The target is a bacterial mobile element protein, with the sequence: MKTPLFVRPLTDADHDALTSGLRSSDAFTLRRCQIVLASSRGEHASAIARQLGCSEQGVRNAIAAFNRAGTAALARRSSRPATPASYRSSPPPCGNVRDAA

The starting binder is a nanobody (VHH), with the sequence: QVQLQESGGGLVQAGGSLRLSCAASGSDFIIDAAGWYRQAPGKEREFVATIGSSGSTGYADSVKGRFTISRDNAKNTVYLQMNSLKPEDTAVYYCAVVVRLRSSPTVYDQYWGQGTQVTVSS

Structure prediction before any mutation:
């Protein structure tokens, strides 16, 4: 079991940040908070993707990013050079934009 | 590097009790959070219990009131006390821990045990 299908156990600080992020006006943060909290309840990546209407790989990437960086993974990285109109694709990935992770 | 050793599994009759242990060994780490998960034959792995650094706990509905997660920070060990066991609790139980390394205090590492079999006979 080298890559977990679940988010790591949540610390108290994690849970507080994730719950607050469910009220975020930033779709990236909201989506990642939804993914991480669902995974923390034992939902598998495929089920989360189906419920949220996004790719399973995007769900796995969000879980991996959170496992690696904690709550820092809930915010969009601001130093990425932006490509104009990058948000026009039809179904958005589950918070997995092409940012450097 | 942290290594996990799970123990306490085995065969028990319905209504009985078992206590699982998950001992973490290694140097220069603090356990920040831990949890227990299980996977029954032919089923997907499911969440069982979690415990945070302040001792706050969470449980799956199917085990509330019967299972208790706890930790002993001096021994770097996490426990799952399982009471009133049912055949439906039969599964391989996995421990997971989240650690913070003193050398990288802003990065969380996670470790998973190899699993311990719990079998509850009727």
């Amino acid at each position: 079991m080298k890559t977990p299908l679940f988010v790591r156990p949540l610390t108290d600080a994690d849970h507080d940040a994730l719950t607050s992020g469910l009220r975020s006006s930033d779709a990236f943060t909201l989506r990642r908070c939804q993914i991480v909290l669902a995974s923390s309840r034992g939902e598998h990546a495929s089920a989360i993707a189906r419920q949220l209407g996004c790719s399973e790989q995007g769900v796995r990437n969000a879980i991996a990013a959170f496992n690696r960086a904690g709550t820092a993974a809930l915010a969009r990285r601001s130093s990425r050079p932006a490509t104009p109109a990058s948000y026009r694709s039809s179904p958005p990935p589950c918070g997995n934009v092409r940012d450097a992770a | 590097q942290v290594q996990l050793q799970e123990s306490g599994g085995g065969l028990v009759q319905a209504g009985g009790s078992l206590r699982l242990s998950c001992a973490a060994s290694g140097s220069d780490f603090i356990i920040d959070a831990a949890g227990w998960y299980r996977q029954a034959p032919g089923k997907e792995r499911e969440f069982v219990a979690t415990i945070g650094s302040s001792g706050s706990t969470g449980y799956a509905d199917s085990v509330k009131g019967r299972f208790t997660i706890s930790r002993d920070n001096a021994k770097n060990t996490v426990y799952l006390q399982m009471n009133s066991l049912k055949p439906e609790d039969t599964a391989v139980y996995y421990c997971a821990v989240v650690v913070r390394l003193r050398s990288s205090p802003t990065v969380y590492d996670q470790y998973w045990g190899q699993g311990t079999q719990v079998t509850v006979s009727s």

The site comprises the target's loop from L5 to T11, the loop residues G42 and H44, and the helical residues D12, H15, S40, R41, N67 and R68. Numbering is sequential along each chain and follows no antibody scheme. All structures are computed, and changes in binding come from a model's rating of each interface, with nothing measured. Each trial is compared with the parent, the best design up to that point. The first parent is the starting nanobody, which the model cannot place reliably on the target.

Trial 1 makes G35->W + V98->Q + Q110->W, in CDR1 and CDR3, where the original residues have no assignable contacts. Predicted binding is weaker. The variant's placement is also uncertain, so no structural cause can be given.

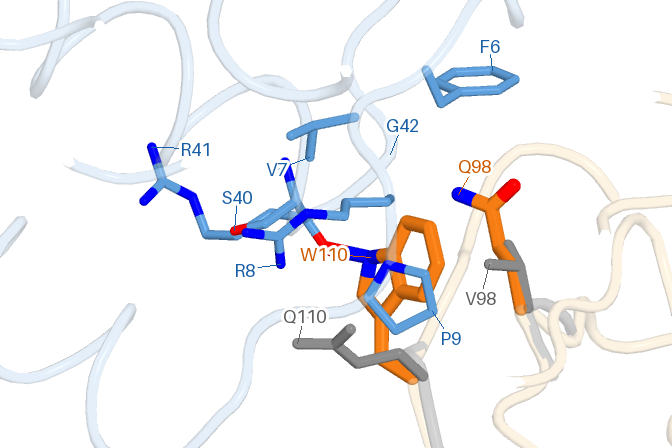
V98->Q and Q110->W near target F6 to P9 and S40 to G42, with the parent overlaid on the variant's pose; old side chains are gray, new ones orange and target residues blue. Each close-up shows one of several predicted models, with close polar atoms joined by dashes; only those that persist from model to model count as bonds in the text.

Trial 2 turns to CDR2 of the same unplaced parent, with T50->F + S53->N + S54->N. The combination is expected to reduce affinity. It adds bulk to the loop without settling the binding mode, and the individual effects cannot be separated.

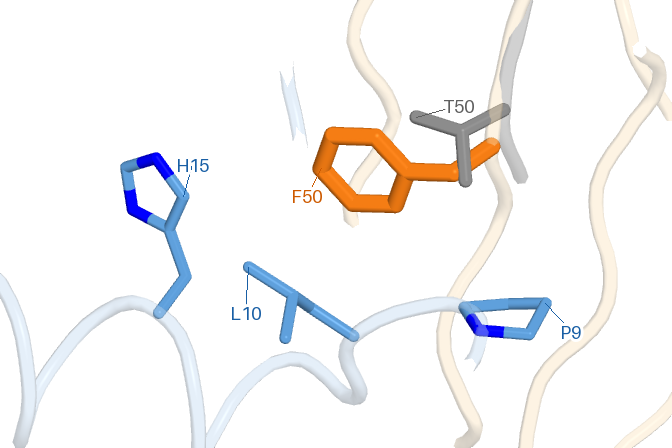
T50->F near target P9, L10 and H15.

Trial 3 is G52->Y, at a CDR2 glycine with no known partner. Predicted binding is essentially unchanged, and the starting design remains the parent. The aromatic ring does not yield a dependable pose.

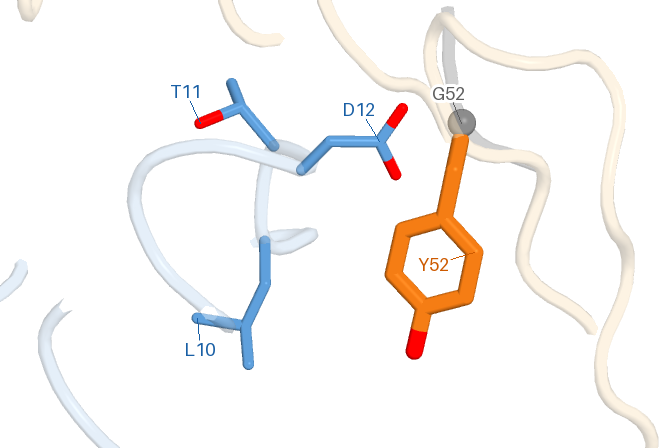
G52->Y near target L10, T11 and D12, with the parent overlaid on the variant's pose.

Trial 4 combines G52->E + S54->A, adding a negative charge to CDR2 and removing a hydroxyl at positions whose contacts are still undefined. The variant is inferior by the score. Its position on the target remains unresolved, leaving the loss unexplained.

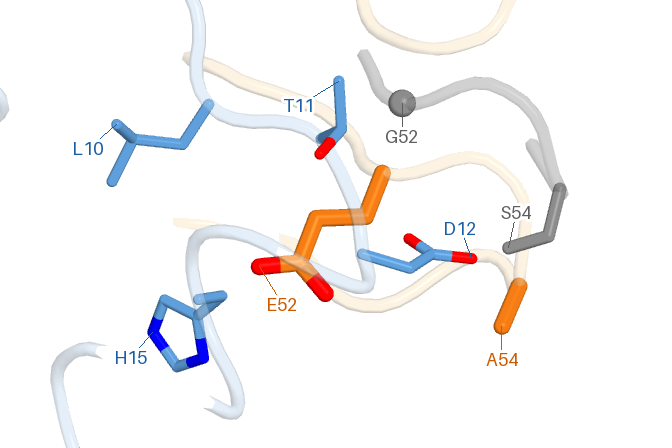
G52->E and S54->A near target L10, T11, D12 and H15.

Trial 5 introduces G52->S + S56->N + Y108->M in CDR2 and CDR3, again with no prior contacts to compare. Predicted binding is stronger, and the variant becomes the parent. The model now places the nanobody with confidence. Binder S52 forms a hydrogen bond to target D12, N56 grazes the same aspartate, and M108 lies at the edge of target T11. A hydroxyl suits a carboxylate partner and may help anchor CDR2, although the gain belongs to the set as a whole.

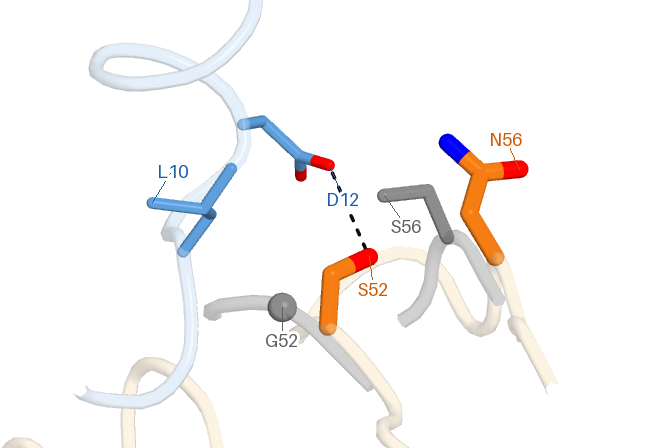
G52->S and S56->N near target L10 and D12.

Trial 6 makes A33->F + S53->G + S54->N. In the parent, A33 of CDR1 rests against target P9 and T11, while S53 brushes target D12 and S54 hydrogen bonds to it. These substitutions are predicted to diminish binding sharply, and the pose becomes unreliable again. Phenylalanine may be too large for the space against the target loop, but the CDR2 changes could also contribute.

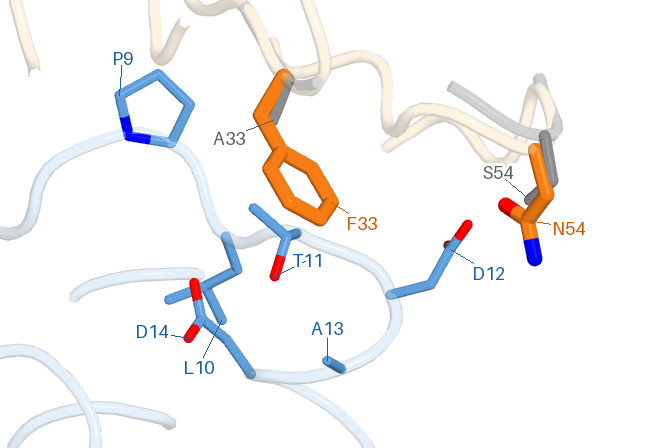
A33->F and S54->N near target P9 to D14, with the variant overlaid on the parent's pose.

Trial 7 alters the same positions, facing target P9, T11 and D12, with A33->S + S53->F + S54->R. This set is expected to enhance affinity and is carried forward. Binder S33 keeps contact with target P9 and adds a hydrogen bond to its backbone. R54 lies against target D12, hydrogen bonds to it through the main chain, and forms salt bridges with both D12 and the nearby target D16. F53 only skims D12. A small donor beside the loop and a cation beside the acidic helix are plausible sources of the gain, though neither is tested alone here.

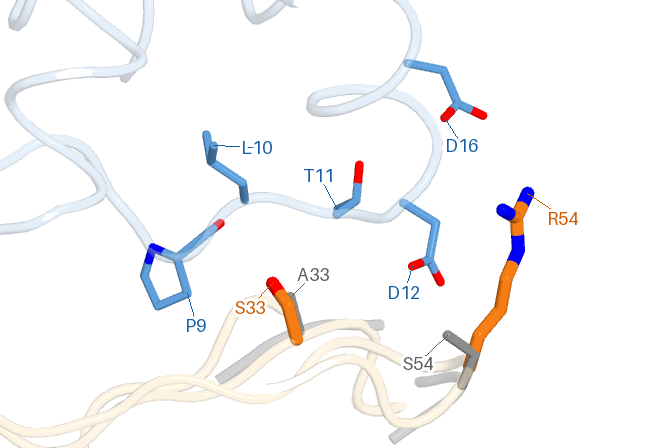
A33->S and S54->R near target P9 to D12 and D16.

Trial 8 is S33->N + T50->R + S52->T. Binder S33 hydrogen bonds to the backbone of target P9, T50 lightly touches that proline, and S52 hydrogen bonds to target D12. Predicted binding is much weaker, and no trustworthy pose survives. Every replacement is larger than the residue it displaces, so crowding near P9 is one possible cause.

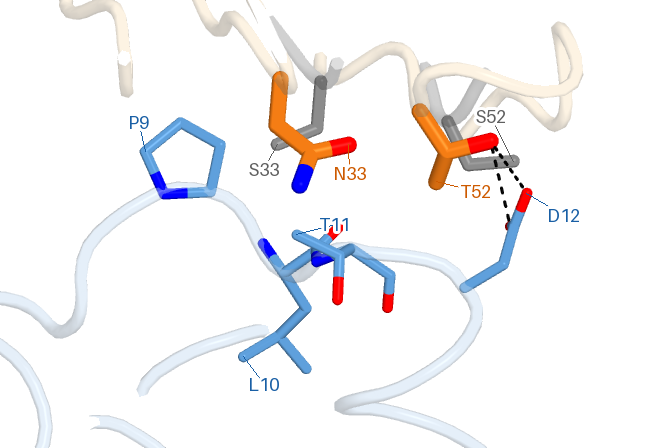
S33->N and S52->T near target P9 to D12.

Trial 9 makes G58->I + D109->Y, at CDR2 and CDR3 positions that lack consistent contact with the target. The variant is superior by the score and takes over as parent. Binder I58 now leans on target R41, whose long aliphatic stem can accommodate a hydrophobic neighbor, while Y109 has no steady partner. Elsewhere, binder T50 settles against target P9, and framework R45 loses contact with target F6. The added packing may account for the gain, but an indirect effect of Y109 cannot be excluded.

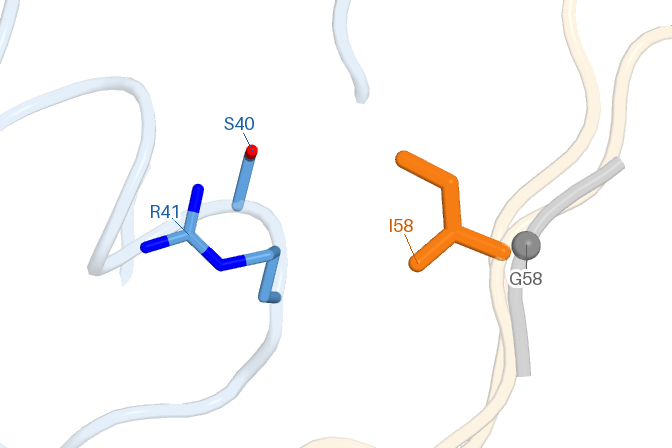
G58->I near target S40 and R41.

Trial 10 combines S52->E + R54->S + T106->S. Binder S52 hydrogen bonds to target D12, R54 pairs with target D12 and D16, and T106 in CDR3 has no regular contact. A large reduction in affinity is expected. E52 touches and hydrogen bonds to target H15, but brings its negative charge close to D12. S54 hydrogen bonds to D12 without replacing the salt bridges, and binder S33 gains a hydrogen bond to the backbone of target L10. The less favorable charge probably outweighs these new bonds.

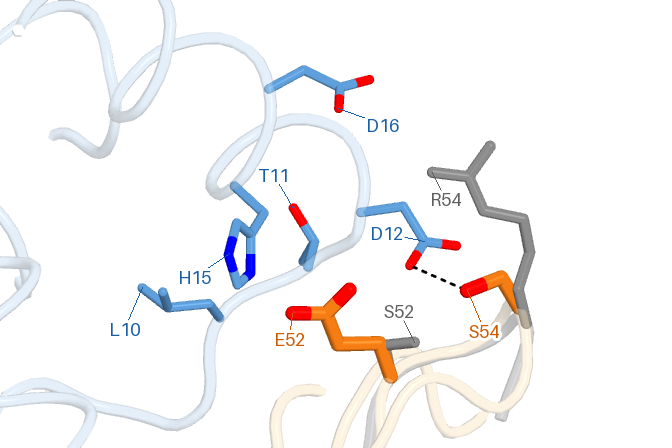
S52->E and R54->S near target L10 to D12, H15 and D16.

Trial 11 is D32->G, which removes a CDR1 side chain that lies against target T11. Predicted binding is weaker. Glycine does not maintain the contact and may also leave the loop more flexible.

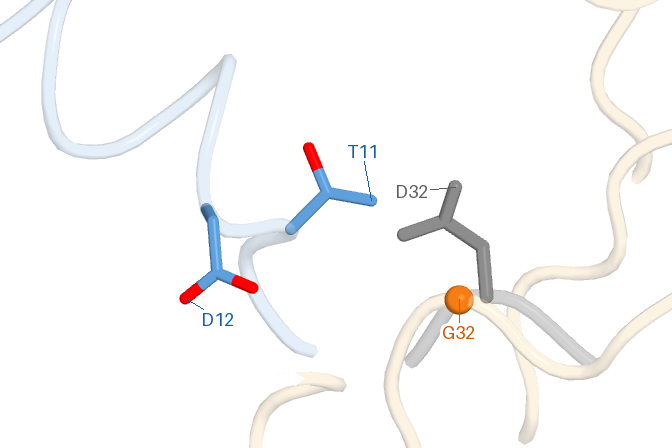
D32->G near target T11 and D12.

Trial 12 pairs D32->L + F53->Q, changing that same neighbor of target T11 and a CDR2 residue on the fringe of target D12. The variant is far inferior by the score, and the model can no longer place it reliably. Position 32 is the likelier cause, given its closer contact and its sensitivity in trial 11, but the substitutions are not separated.

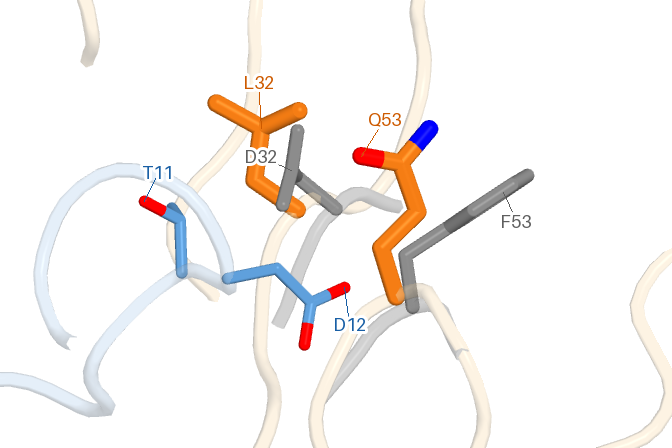
D32->L and F53->Q near target T11 and D12, with the variant overlaid on the parent's pose.

Trial 13 makes D32->H alone, putting an imidazole where aspartate meets target T11. It is predicted to diminish binding greatly. Histidine still lies against T11, so the contacts do not explain the loss. The size or charge of aspartate may matter in itself.

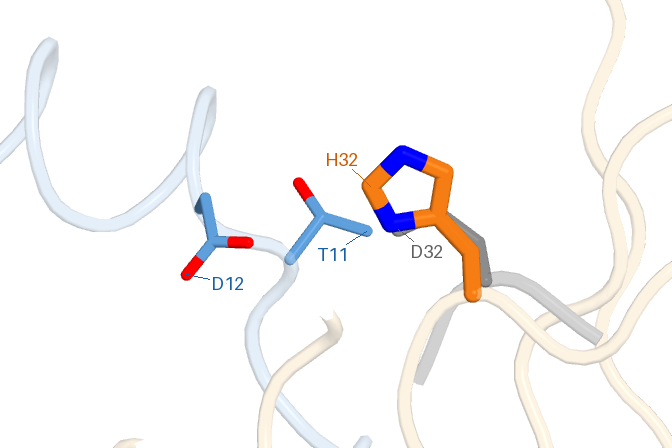
D32->H near target T11 and D12.

Trial 14 introduces V99->P at a CDR3 position with no sustained target contact. Predicted binding is stronger, and the proline is kept. It makes no steady contact either, but binder Y109 now rests against target N67 and R68, while binder R54 gives up its salt bridge with target D16. Proline restricts the backbone and may hold CDR3 in a shape that presents the tyrosine to this helix.

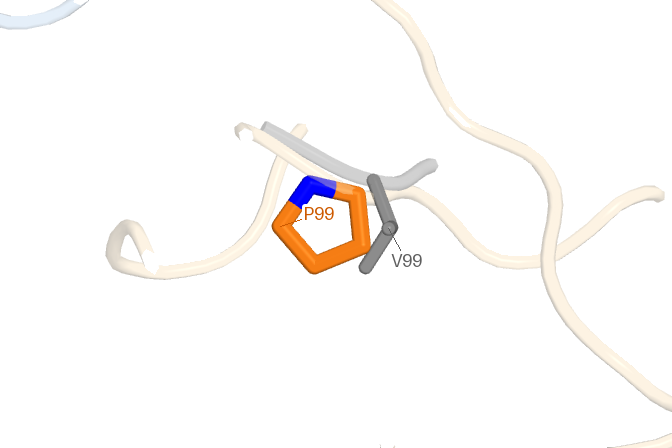
V99->P, with no target residue close enough to be drawn.

Trial 15 is the charge reversal R54->D. The parent's arginine lies against target D12, with a salt bridge and a main-chain hydrogen bond to it. The substitution is expected to reduce affinity severely. The nanobody adopts a different pose, in which D54 has no stable partner. Repulsion from the acidic helix, together with the lost ion pair, probably disfavors the original arrangement.

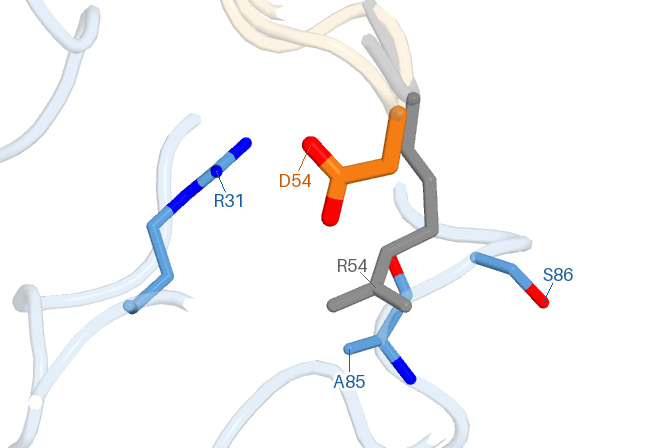
R54->D with target R31, A85 and S86, and the parent overlaid on the variant's pose.

Trial 16 makes F53->R, at a binder position that only just reaches target D12. The variant is about equal by the score, so the parent stands. Arginine remains just as peripheral and forms no salt bridge, suggesting that positive charge alone does little unless it is positioned to pair.

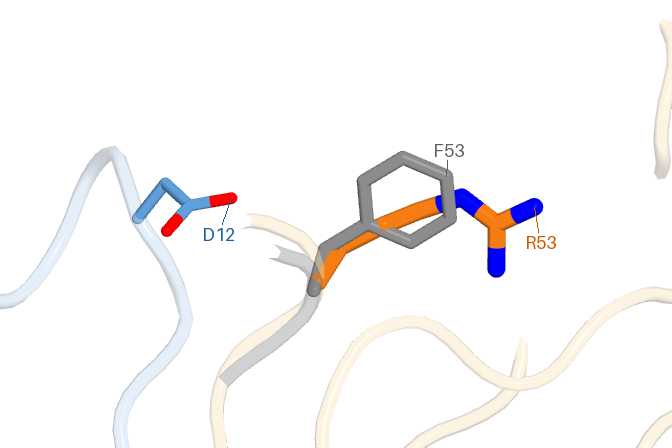
F53->R near target D12.

Trial 17 combines D28->T + S52->R + F53->R. Binder D28 in CDR1 has no steady contact, S52 hydrogen bonds to target D12, and F53 sits at the margin of that aspartate. The set is predicted to boost binding and forms the new parent. R52 stretches along target L10, T11, D12 and H15 and makes a salt bridge with D12, a role that binder R54 no longer fills. T28 stays clear of the target, and R53 remains peripheral. Because F53->R was neutral alone, R52 is the likeliest contributor, although its effect is not isolated.

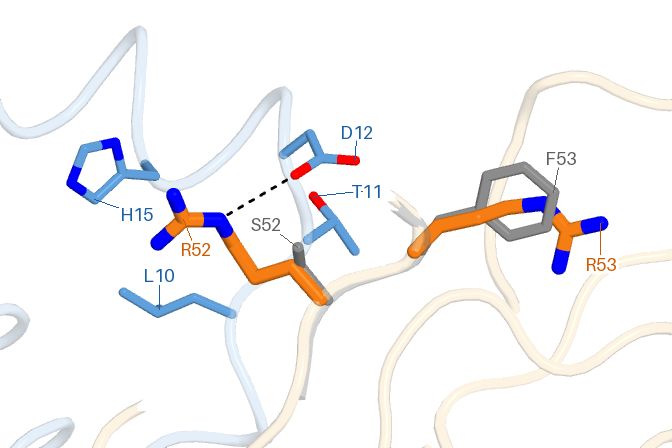
S52->R and F53->R near target L10, T11, D12 and H15.

Trial 18 is R54->N + V107->A. Binder R54 lies against target D12 with a main-chain hydrogen bond, and V107 in CDR3 rests on target T11. Predicted binding is weaker. N54 preserves the contacts with D12 and adds a side-chain hydrogen bond, whereas A107 hardly reaches T11. Reduced packing, the loss of positive charge near the acidic helix, or both may be responsible.

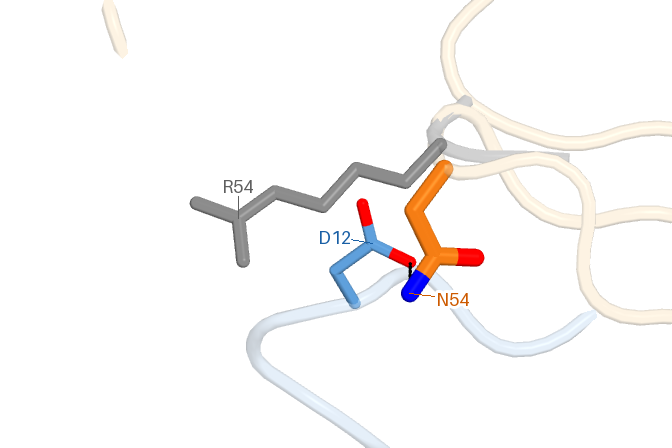
R54->N near target D12.

Trial 19 makes D32->F, replacing the binder aspartate beside target T11 with a large hydrophobic ring. The variant is markedly inferior by the score. F32 still touches T11, but the interface shifts around it. Binder S33 gains a hydrogen bond to the backbone of target L10 and loses its packing against T11, while binder M108 meets target R8 and forms a main-chain hydrogen bond with it. Binder Y109 leaves target N67 and R68. The ring may force a rearrangement that costs more than the new contacts return.

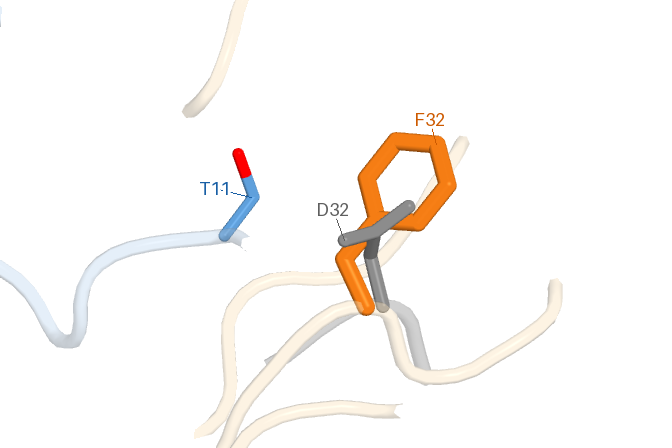
D32->F near target T11.

The best design is that of trial 17, which has a confidently modelled interface and far stronger predicted binding than the start. It carries D28->T + A33->S + G52->R + S53->R + S54->R + S56->N + G58->I + V99->P + Y108->M + D109->Y, giving the sequence: QVQLQESGGGLVQAGGSLRLSCAASGSTFIIDSAGWYRQAPGKEREFVATIRRRGNTIYADSVKGRFTISRDNAKNTVYLQMNSLKPEDTAVYYCAVVPRLRSSPTVMYQYWGQGTQVTVSS

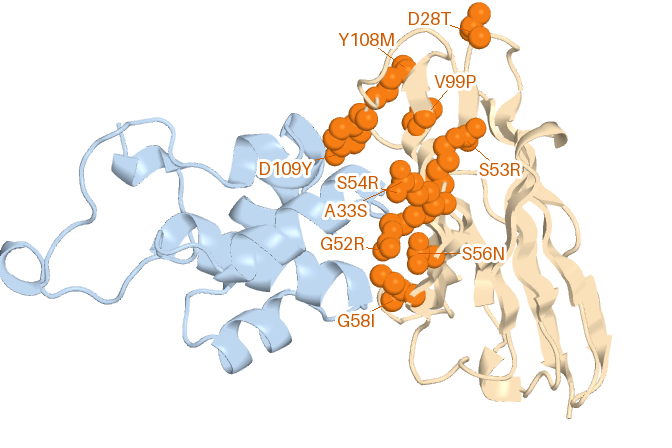
The final complex, with the target in pale blue, the binder in pale orange and the side chains that differ from the start as orange spheres.

The predictions favor a binder that follows the target loop from F6 to T11 and presents positive charge to target D12. Arginines at binder positions 52 and 54 suit this acidic helix, with R52 supplying the final salt bridge, while position 53 accepts phenylalanine or arginine equally. Against target P9 and T11, compact residues are preferred: serine at 33 for its hydrogen bond to the target backbone, threonine at 50, valine at 107 and aspartate at 32, where every replacement tried lowers predicted binding.

Hydrophobic and aromatic side chains fit farther out. Binder I58 meets target R41, and binder Y109 meets target N67 and R68, apparently helped by proline at 99. The unchanged framework residues Y37 and F47 cover target F6, with F47 also reaching R41 and G42, while binder V98 and Q110 lie against target R8. The predictions argue against acidic residues at 52 or 54, bulky rings at 32 and, less certainly, larger side chains at 33 or 50. An added hydrogen bond is not expected to make up for mismatched charge or lost packing.